Scientist: The target is the tail terminator from Nocardia: MSEPISFADIEIALANHLTTELAARNVLVPVVIAVPSTRPKRFVRLVRVGGSTSNLVTDRPRIVAECWDSIGAGAADLARIVRALIRATAPGYIGPVWVNKVIDLGIAFIPDPDTNTPRYLVSAELHVRGEELT

The starting minibinder is: QNYDGEYIPDDQLPDEEKESKAKLKFMRKYFPEMFKLMLEALQKVFEKKGYGLDKDGNVYKLKKAQ

Co-folded model of the target and the binder:
């Protein structure tokens, strides 16, 4: 083993990327890691739900993008855009993270059980490259 | 940040730009770090439509290049 490998925080990198790409399309919604205490009517929450390291230089995080809206059609519309933007990250950089491939794992309609707020869950597996520690 | 153009009051903005400004104000208050990213991207959208958007949310009608 020559050098240890580290992986950048994919959730933060993807949140920043989605915020920028959504805003460029006049979709101004927060993209958050935790459900905010002051909850907007429309937002995206990113959750890393798993993934495995395929080798010493790559990681395969599984990400769920929860697309929330007070109206079901609004959540569905947001999910379609978010799904397309996630798919478009590969091949390329999102911030410091090289994304080699995206595997689309589908969309599911799962309202929030506490509030019945509509949300669509976009699931994907991103294949990302690690960086050597120096 | 300083635009060469005439300030546009909110009630004279096109509907899409007025809605975007209102959403940006909400983001500034509750999500300030994300606001910075949104502002940068939205400034480019506004400029393509002939508007300047400054960091305080003020909108200006840009002079066309001649």
């Amino acid at each position: 083993m020559s050098e240890p490998i580290s992986f950048a925080d994919i959730e933060i990198a993807l949140a920043n990327h989605l915020t920028t790409e959504l805003a460029a399309r006049n979709v101004l919604v927060p993209v958050v890691i935790a459900v905010p205490s002051t909850r907007p009517k429309r937002f995206v929450r990113l959750v890393r739900v798993g993934g495995s390291t395929s080798n010493l230089v790559t990681d395969r995080p599984r990400i769920v993008a929860e697309c929330w809206d007070s109206i079901g059609a609004g959540a569905a519309d947001l999910a379609r855009i978010v799904r397309a933007l996630i798919r478009a990250t590969a091949p390329g950089y999102i911030g410091p993270v090289w994304v080699n491939k995206v595997i689309d794992l589908g969309i599911a309609f799962i309202p929030d059980p506490d509030t019945n707020t509509p949300r669509y869950l976009v699931s994907a597996e991103l294949h990302v490259r690690g960086e050597e520690l120096t | 940040q300083n635009y060469d153009g005439e300030y546009i009051p909110d009630d004279q903005l096109p509907d899409e730009e007025k809605e975007s400004k209102a959403k940006l104000k909400f983001m500034r208050k509750y999500f300030p770090e994300m606001f910075k990213l949104m502002l940068e991207a939205l400034q480019k959208v506004f400029e393509k439509k002939g508007y300047g958007l400054d960091k305080d949310g003020n909108v200006y009608k840009l002079k066309k290049a001649q």

Colleague: All structures and changes in binding here are predictions, not measurements.

Scientist: Is the binder variant E16K/M27R/F31I worth pursuing?

Colleague: No, it is predicted to bind far worse, so the start remains our template. There, binder E16 hydrogen-bonds to target N26, M27 rests on target P30, and F31, in the loop between the binder's helices, lies against target P30, V32, P36 and P40. A charged arginine and a smaller isoleucine may suit that nonpolar patch poorly, but the variant has no reliable pose to confirm it.

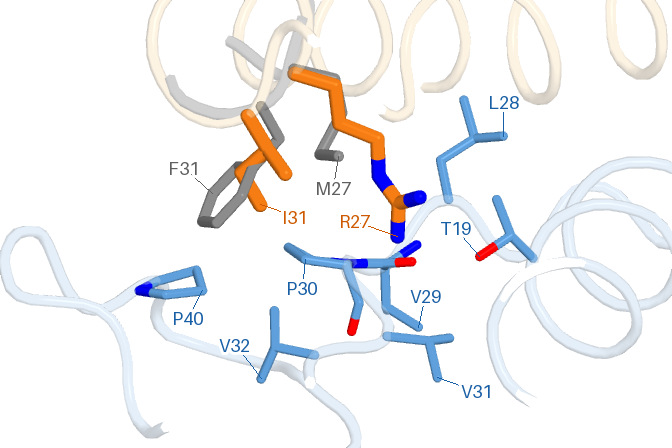
F31I and M27R overlaid on the template's pose near target P30, V32 and P40, with old side chains gray, new ones orange and target residues blue. In every panel, a dashed line is a polar contact in that particular model; only those that persist from model to model count as bonds in the text.

Scientist: Is S20M/F26W/M34Y a gain or a loss for binding?

Colleague: A large predicted loss. In the template, S20 hydrogen-bonds to target N26, F26 touches target P40, and M34, on the second helix, meets target T19, P30 and V31. Methionine lacks serine's hydroxyl, and the other two replacements add bulk. Crowding is plausible, though the variant's placement is uncertain.

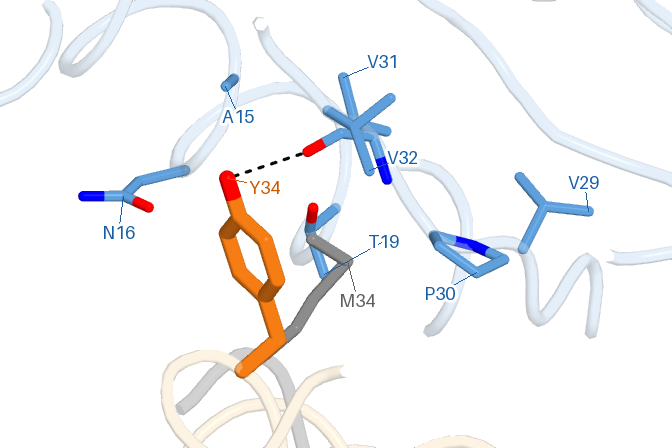
M34Y beside target T19, P30 and V31.

Scientist: Should I prioritize M34N/A38 as a pair, meaning the M34N/M38A variant?

Colleague: Yes, predicted binding rises sharply, and it becomes the template. Binder N34 still touches target T19 and P30, and adds hydrogen bonds to T19 and the backbone of V31. Its short amide seems well matched to those polar groups. Binder M38 lay across target T19, A23, L28 and V29, whereas alanine only grazes that area, and binder M27 now reaches target L28. Less bulk may let the helix settle, but the two replacements' effects can't be separated.

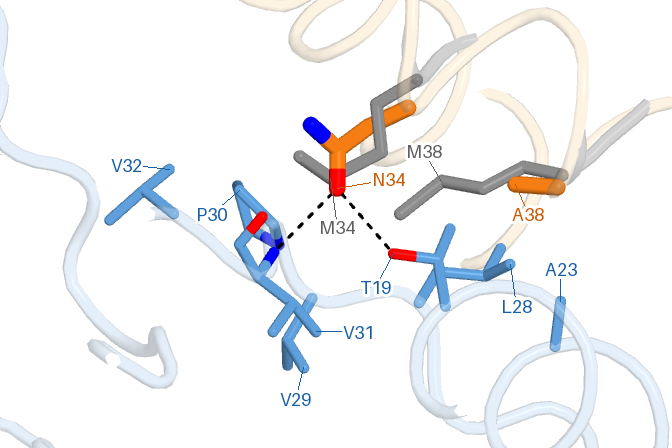
M34N and M38A with target T19, A23, L28, P30 and V31.

Scientist: Is Y30N/L42W/K49I worth pursuing?

Colleague: No, its modelled binding is far weaker, and we keep the template. Binder Y30 normally leans on target T38, L42 sits against target L28, and K49 just brushes target N26. Asparagine gives up an aromatic surface and tryptophan may be too large, but no dependable pose shows which matters.

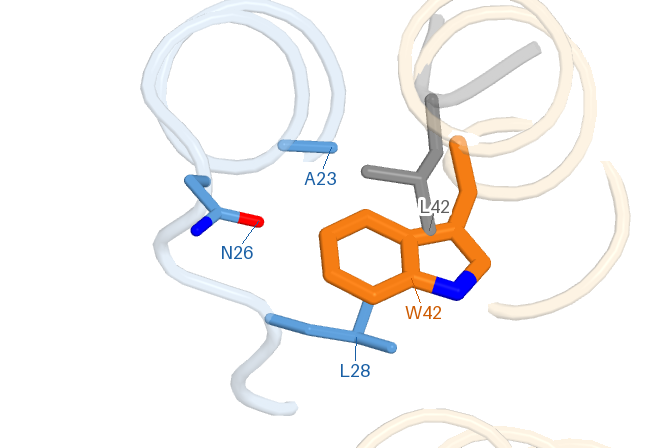
L42W near target A23, N26 and L28.

Scientist: Would you call L42F/K49H a gain or a loss?

Colleague: Seemingly a heavy loss, going by the prediction. Binder Y30 is intact this time, yet the complex is again unresolved. Both variants put an aromatic ring where leucine met target L28, which suggests limited room, although both also replace binder K49.

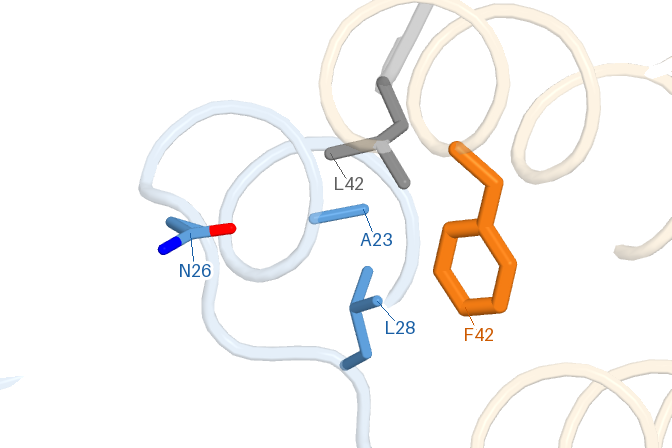
L42F near target A23, N26 and L28.

Scientist: Should I prioritize Y30T/A41I when choosing binders to make?

Colleague: No, expected binding falls steeply. Binder A41 sits against T20, A23 and A24 on the target's helix, where a branched isoleucine could push the helices apart. Threonine may also fall short of target T38, which the tyrosine reached. With no trustworthy pose, both are inferences.

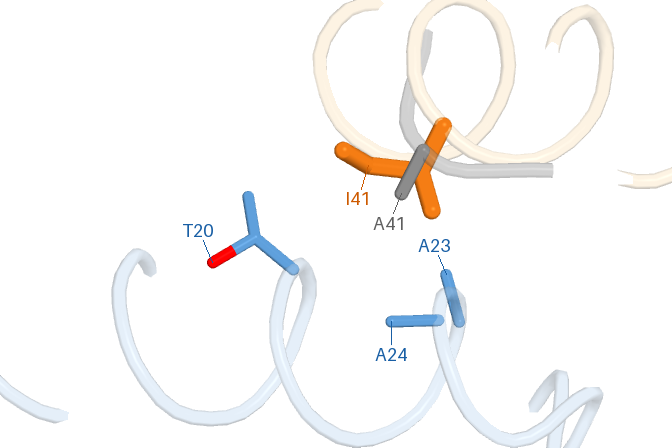
A41I facing target T20, A23 and A24.

Scientist: Is F31Y/A41M/K49N worth following up?

Colleague: No, it is computed to bind much worse, with no clear bound arrangement. Tyrosine brings a hydroxyl to the target's proline and valine patch, where it may lack a partner, and methionine needs more room than binder A41. Binder K49 had only a glancing contact with target N26, but I can't exclude it.

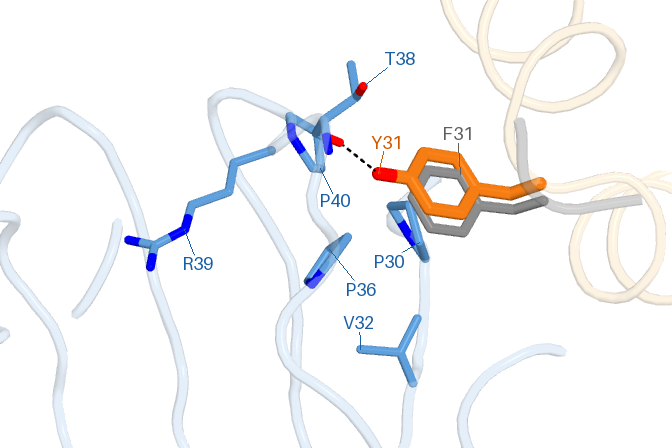
F31Y among target P30, V32, P36 and P40.

Scientist: In your view, is S20Y/N34F a gain or a loss?

Colleague: A large loss in predicted binding. Two small hydrogen-bonding side chains become bulky rings. Phenylalanine cannot reproduce asparagine's bonds to target T19 and V31, and tyrosine is probably too long to mimic serine beside target N26. The new contacts can't be assigned reliably.

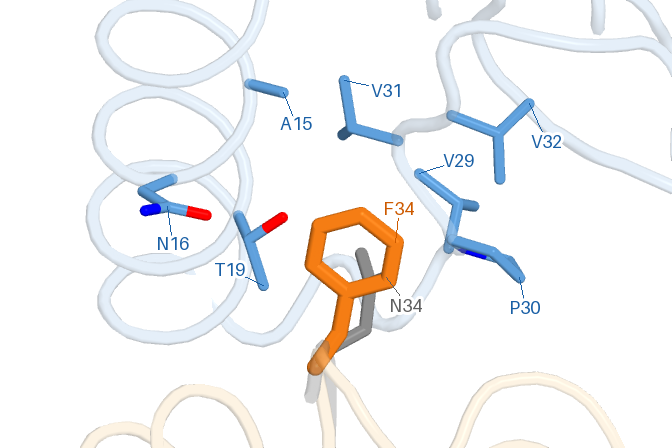
N34F overlaid on the template's pose near target T19, P30 and V31.

Scientist: Should F26E/M27Y/N34T be a priority?

Colleague: No, modelled binding drops greatly, and the pose is doubtful. In the template, F26 covers target T38 and P40, and M27 covers target L28 and P30. Glutamate brings charge to a largely nonpolar contact, and tyrosine is less adaptable than methionine. Threonine can hydrogen-bond, but may be too short to bridge target T19 and V31.

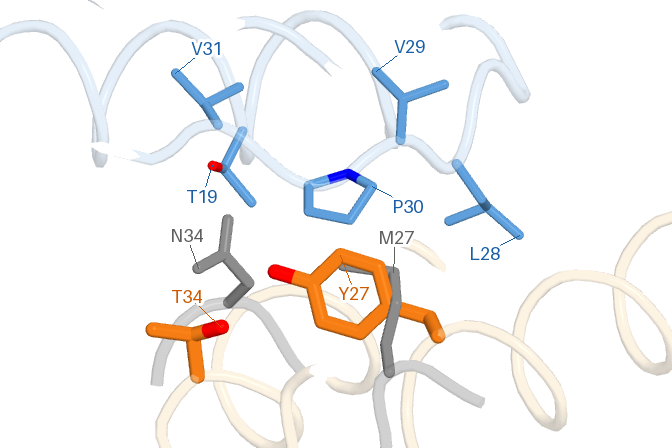
M27Y and N34T with target T19, L28, P30 and V31.

Scientist: Is F26N/F31M worth pursuing for binding?

Colleague: No, it is predicted to bind far worse. Binder N26 loses phenylalanine's contact with target T38 and scarcely reaches P40. Binder M31 touches target V31 and V32 but abandons P30, P36 and P40. Binder Y30 picks up those prolines, while N34 loses target P30. That rearrangement apparently cannot make up for the two phenylalanines, whose flat faces suit proline rings.

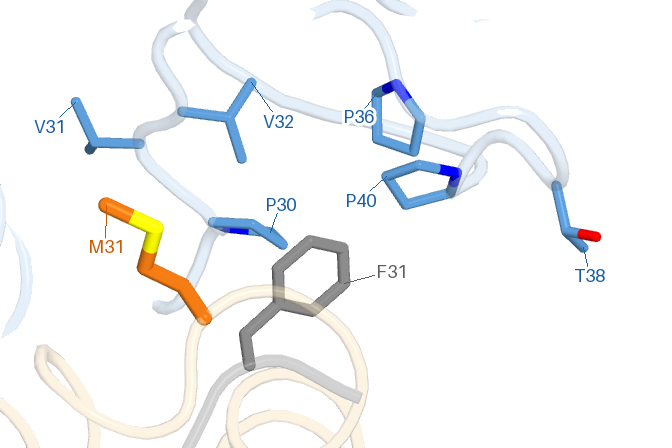
F31M with target P30, V31, V32, P36 and P40.

Scientist: Is E16R/N34D a gain or a loss?

Colleague: Seemingly a major loss, as computed, and no convincing pose emerges. Aspartate has asparagine's shape, but it is charged and cannot donate a hydrogen bond, which may spoil the pairing with target T19 and the V31 backbone. Arginine also reverses the charge beside target N26, so the cause is ambiguous.

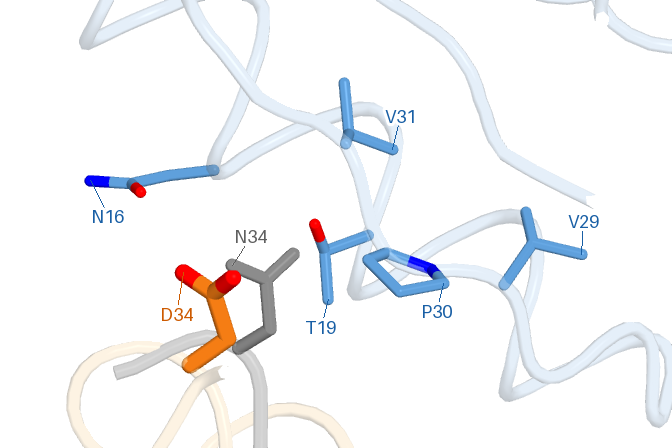
N34D overlaid on the template's pose near target T19, P30 and V31.

Scientist: Should I prioritize E16S/L42A?

Colleague: Yes, predicted binding rises, and both replacements join M34N/M38A in the template. Serine gives up the hydrogen bond to target N26, and alanine only skims target A23 and L28. Elsewhere, binder L24 gains target L28, V45 gains target N26, and the L37 backbone hydrogen-bonds to target T20, while binder A41 loses T20. Perhaps trimming side chains lets the helices reseat, though neither replacement is tried alone.

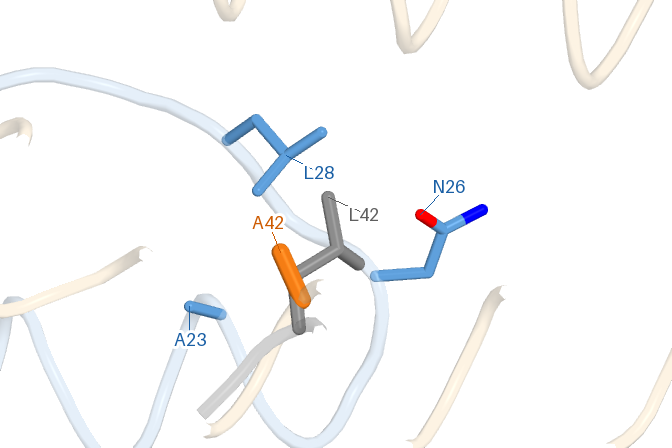
L42A near target A23, N26 and L28.

Scientist: Is P14D/Y30T/L37K worth pursuing?

Colleague: No, it is expected to bind much worse. Binder P14 has no persistent target contact, but Y30 meets target T38 and L37 lies along target N16 and T19. Losing the ring or putting a charge between the helices could be responsible; the variant's pose is too uncertain to say.

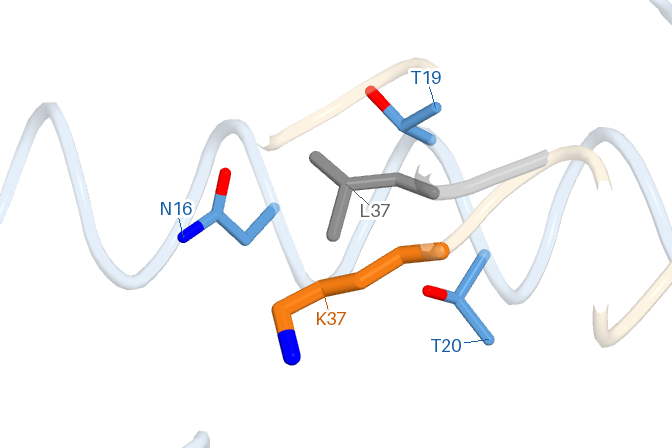
L37K beside target N16, T19 and T20.

Scientist: Would M27Y/N34L/A38G be a gain or a loss?

Colleague: A large computed loss, with no settled pose. Leucine is about asparagine's size, but its side chain cannot hydrogen-bond to target T19 or V31. Tyrosine may fit poorly where methionine met target L28, V29 and P30, and glycine, replacing a lightly contacting alanine, may loosen the binder's second helix.

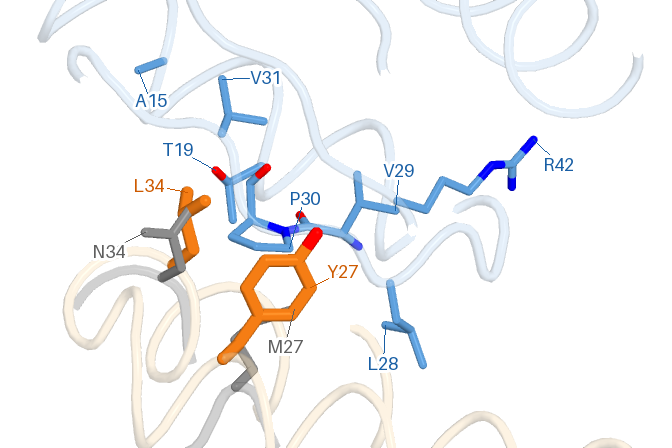
N34L and M27Y overlaid on the template's pose near target T19, L28, P30 and V31.

Scientist: Should I give N34T/A41V priority?

Colleague: No, predicted binding falls a long way, and the template stands. Threonine may miss asparagine's hydrogen bonds, and valine may crowd target A23 and A24. Both also branch close to the backbone, which helices tend to dislike. No reliable structure distinguishes these explanations.

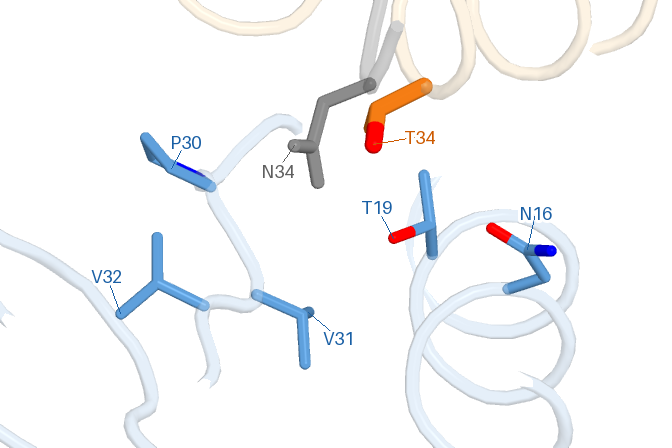
N34T beside target T19, P30 and V31.

Scientist: Is E6I/M27L/E40P worth pursuing?

Colleague: Yes, it is predicted to bind better and becomes the template. Binder L27 keeps methionine's nonpolar contacts with target L28 and P30, though not V29. Binder positions 6, in a loop, and 40, in the second helix, make no lasting target contact before or after. Binder F26 loses target T38, and the L37 backbone loses its bond to target T20, so the contacts don't explain the improvement.

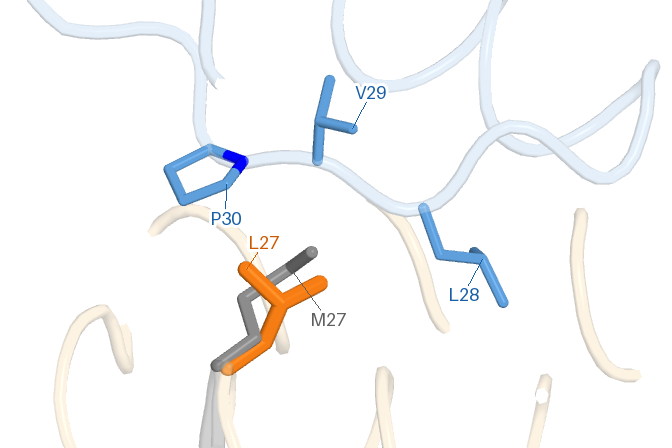
M27L against target L28, V29 and P30.

Scientist: Which design ranks highest overall?

Colleague: The one carrying E6I/E16S/M27L/M34N/M38A/E40P/L42A. Its interface is confidently modelled, and it is predicted to bind far better than the start: QNYDGIYIPDDQLPDSEKESKAKLKFLRKYFPENFKLALPAAQKVFEKKGYGLDKDGNVYKLKKAQ

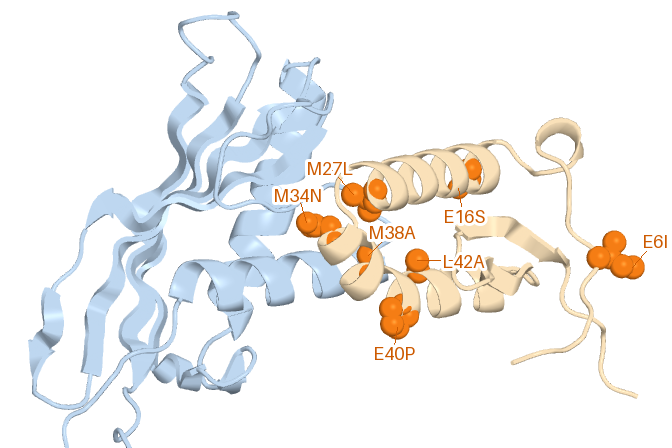
The whole final complex, with the target pale blue, the binder pale orange and side chains that differ from the start as orange spheres.

Scientist: What does this target want from a binder?

Colleague: The predictions favor asparagine at binder position 34, hydrogen-bonded to target T19 and the V31 backbone. They favor aromatic F26, Y30 and F31 over the target's proline-rich loop, and K23, L24 and L27 offering aliphatic surface to target L28. Binder S20 supplies a hydroxyl for target N26, while nonpolar L37, A41 and V45 follow the target's helix. Alanine is favored at binder positions 38, 41 and 42.

They argue against enlarging position 41, putting rings at 42, replacing N34 or F31, and adding charge at 26, 27 or 37. Every variant combines replacements, so these preferences are inferred from combinations and remain unproven for any single position.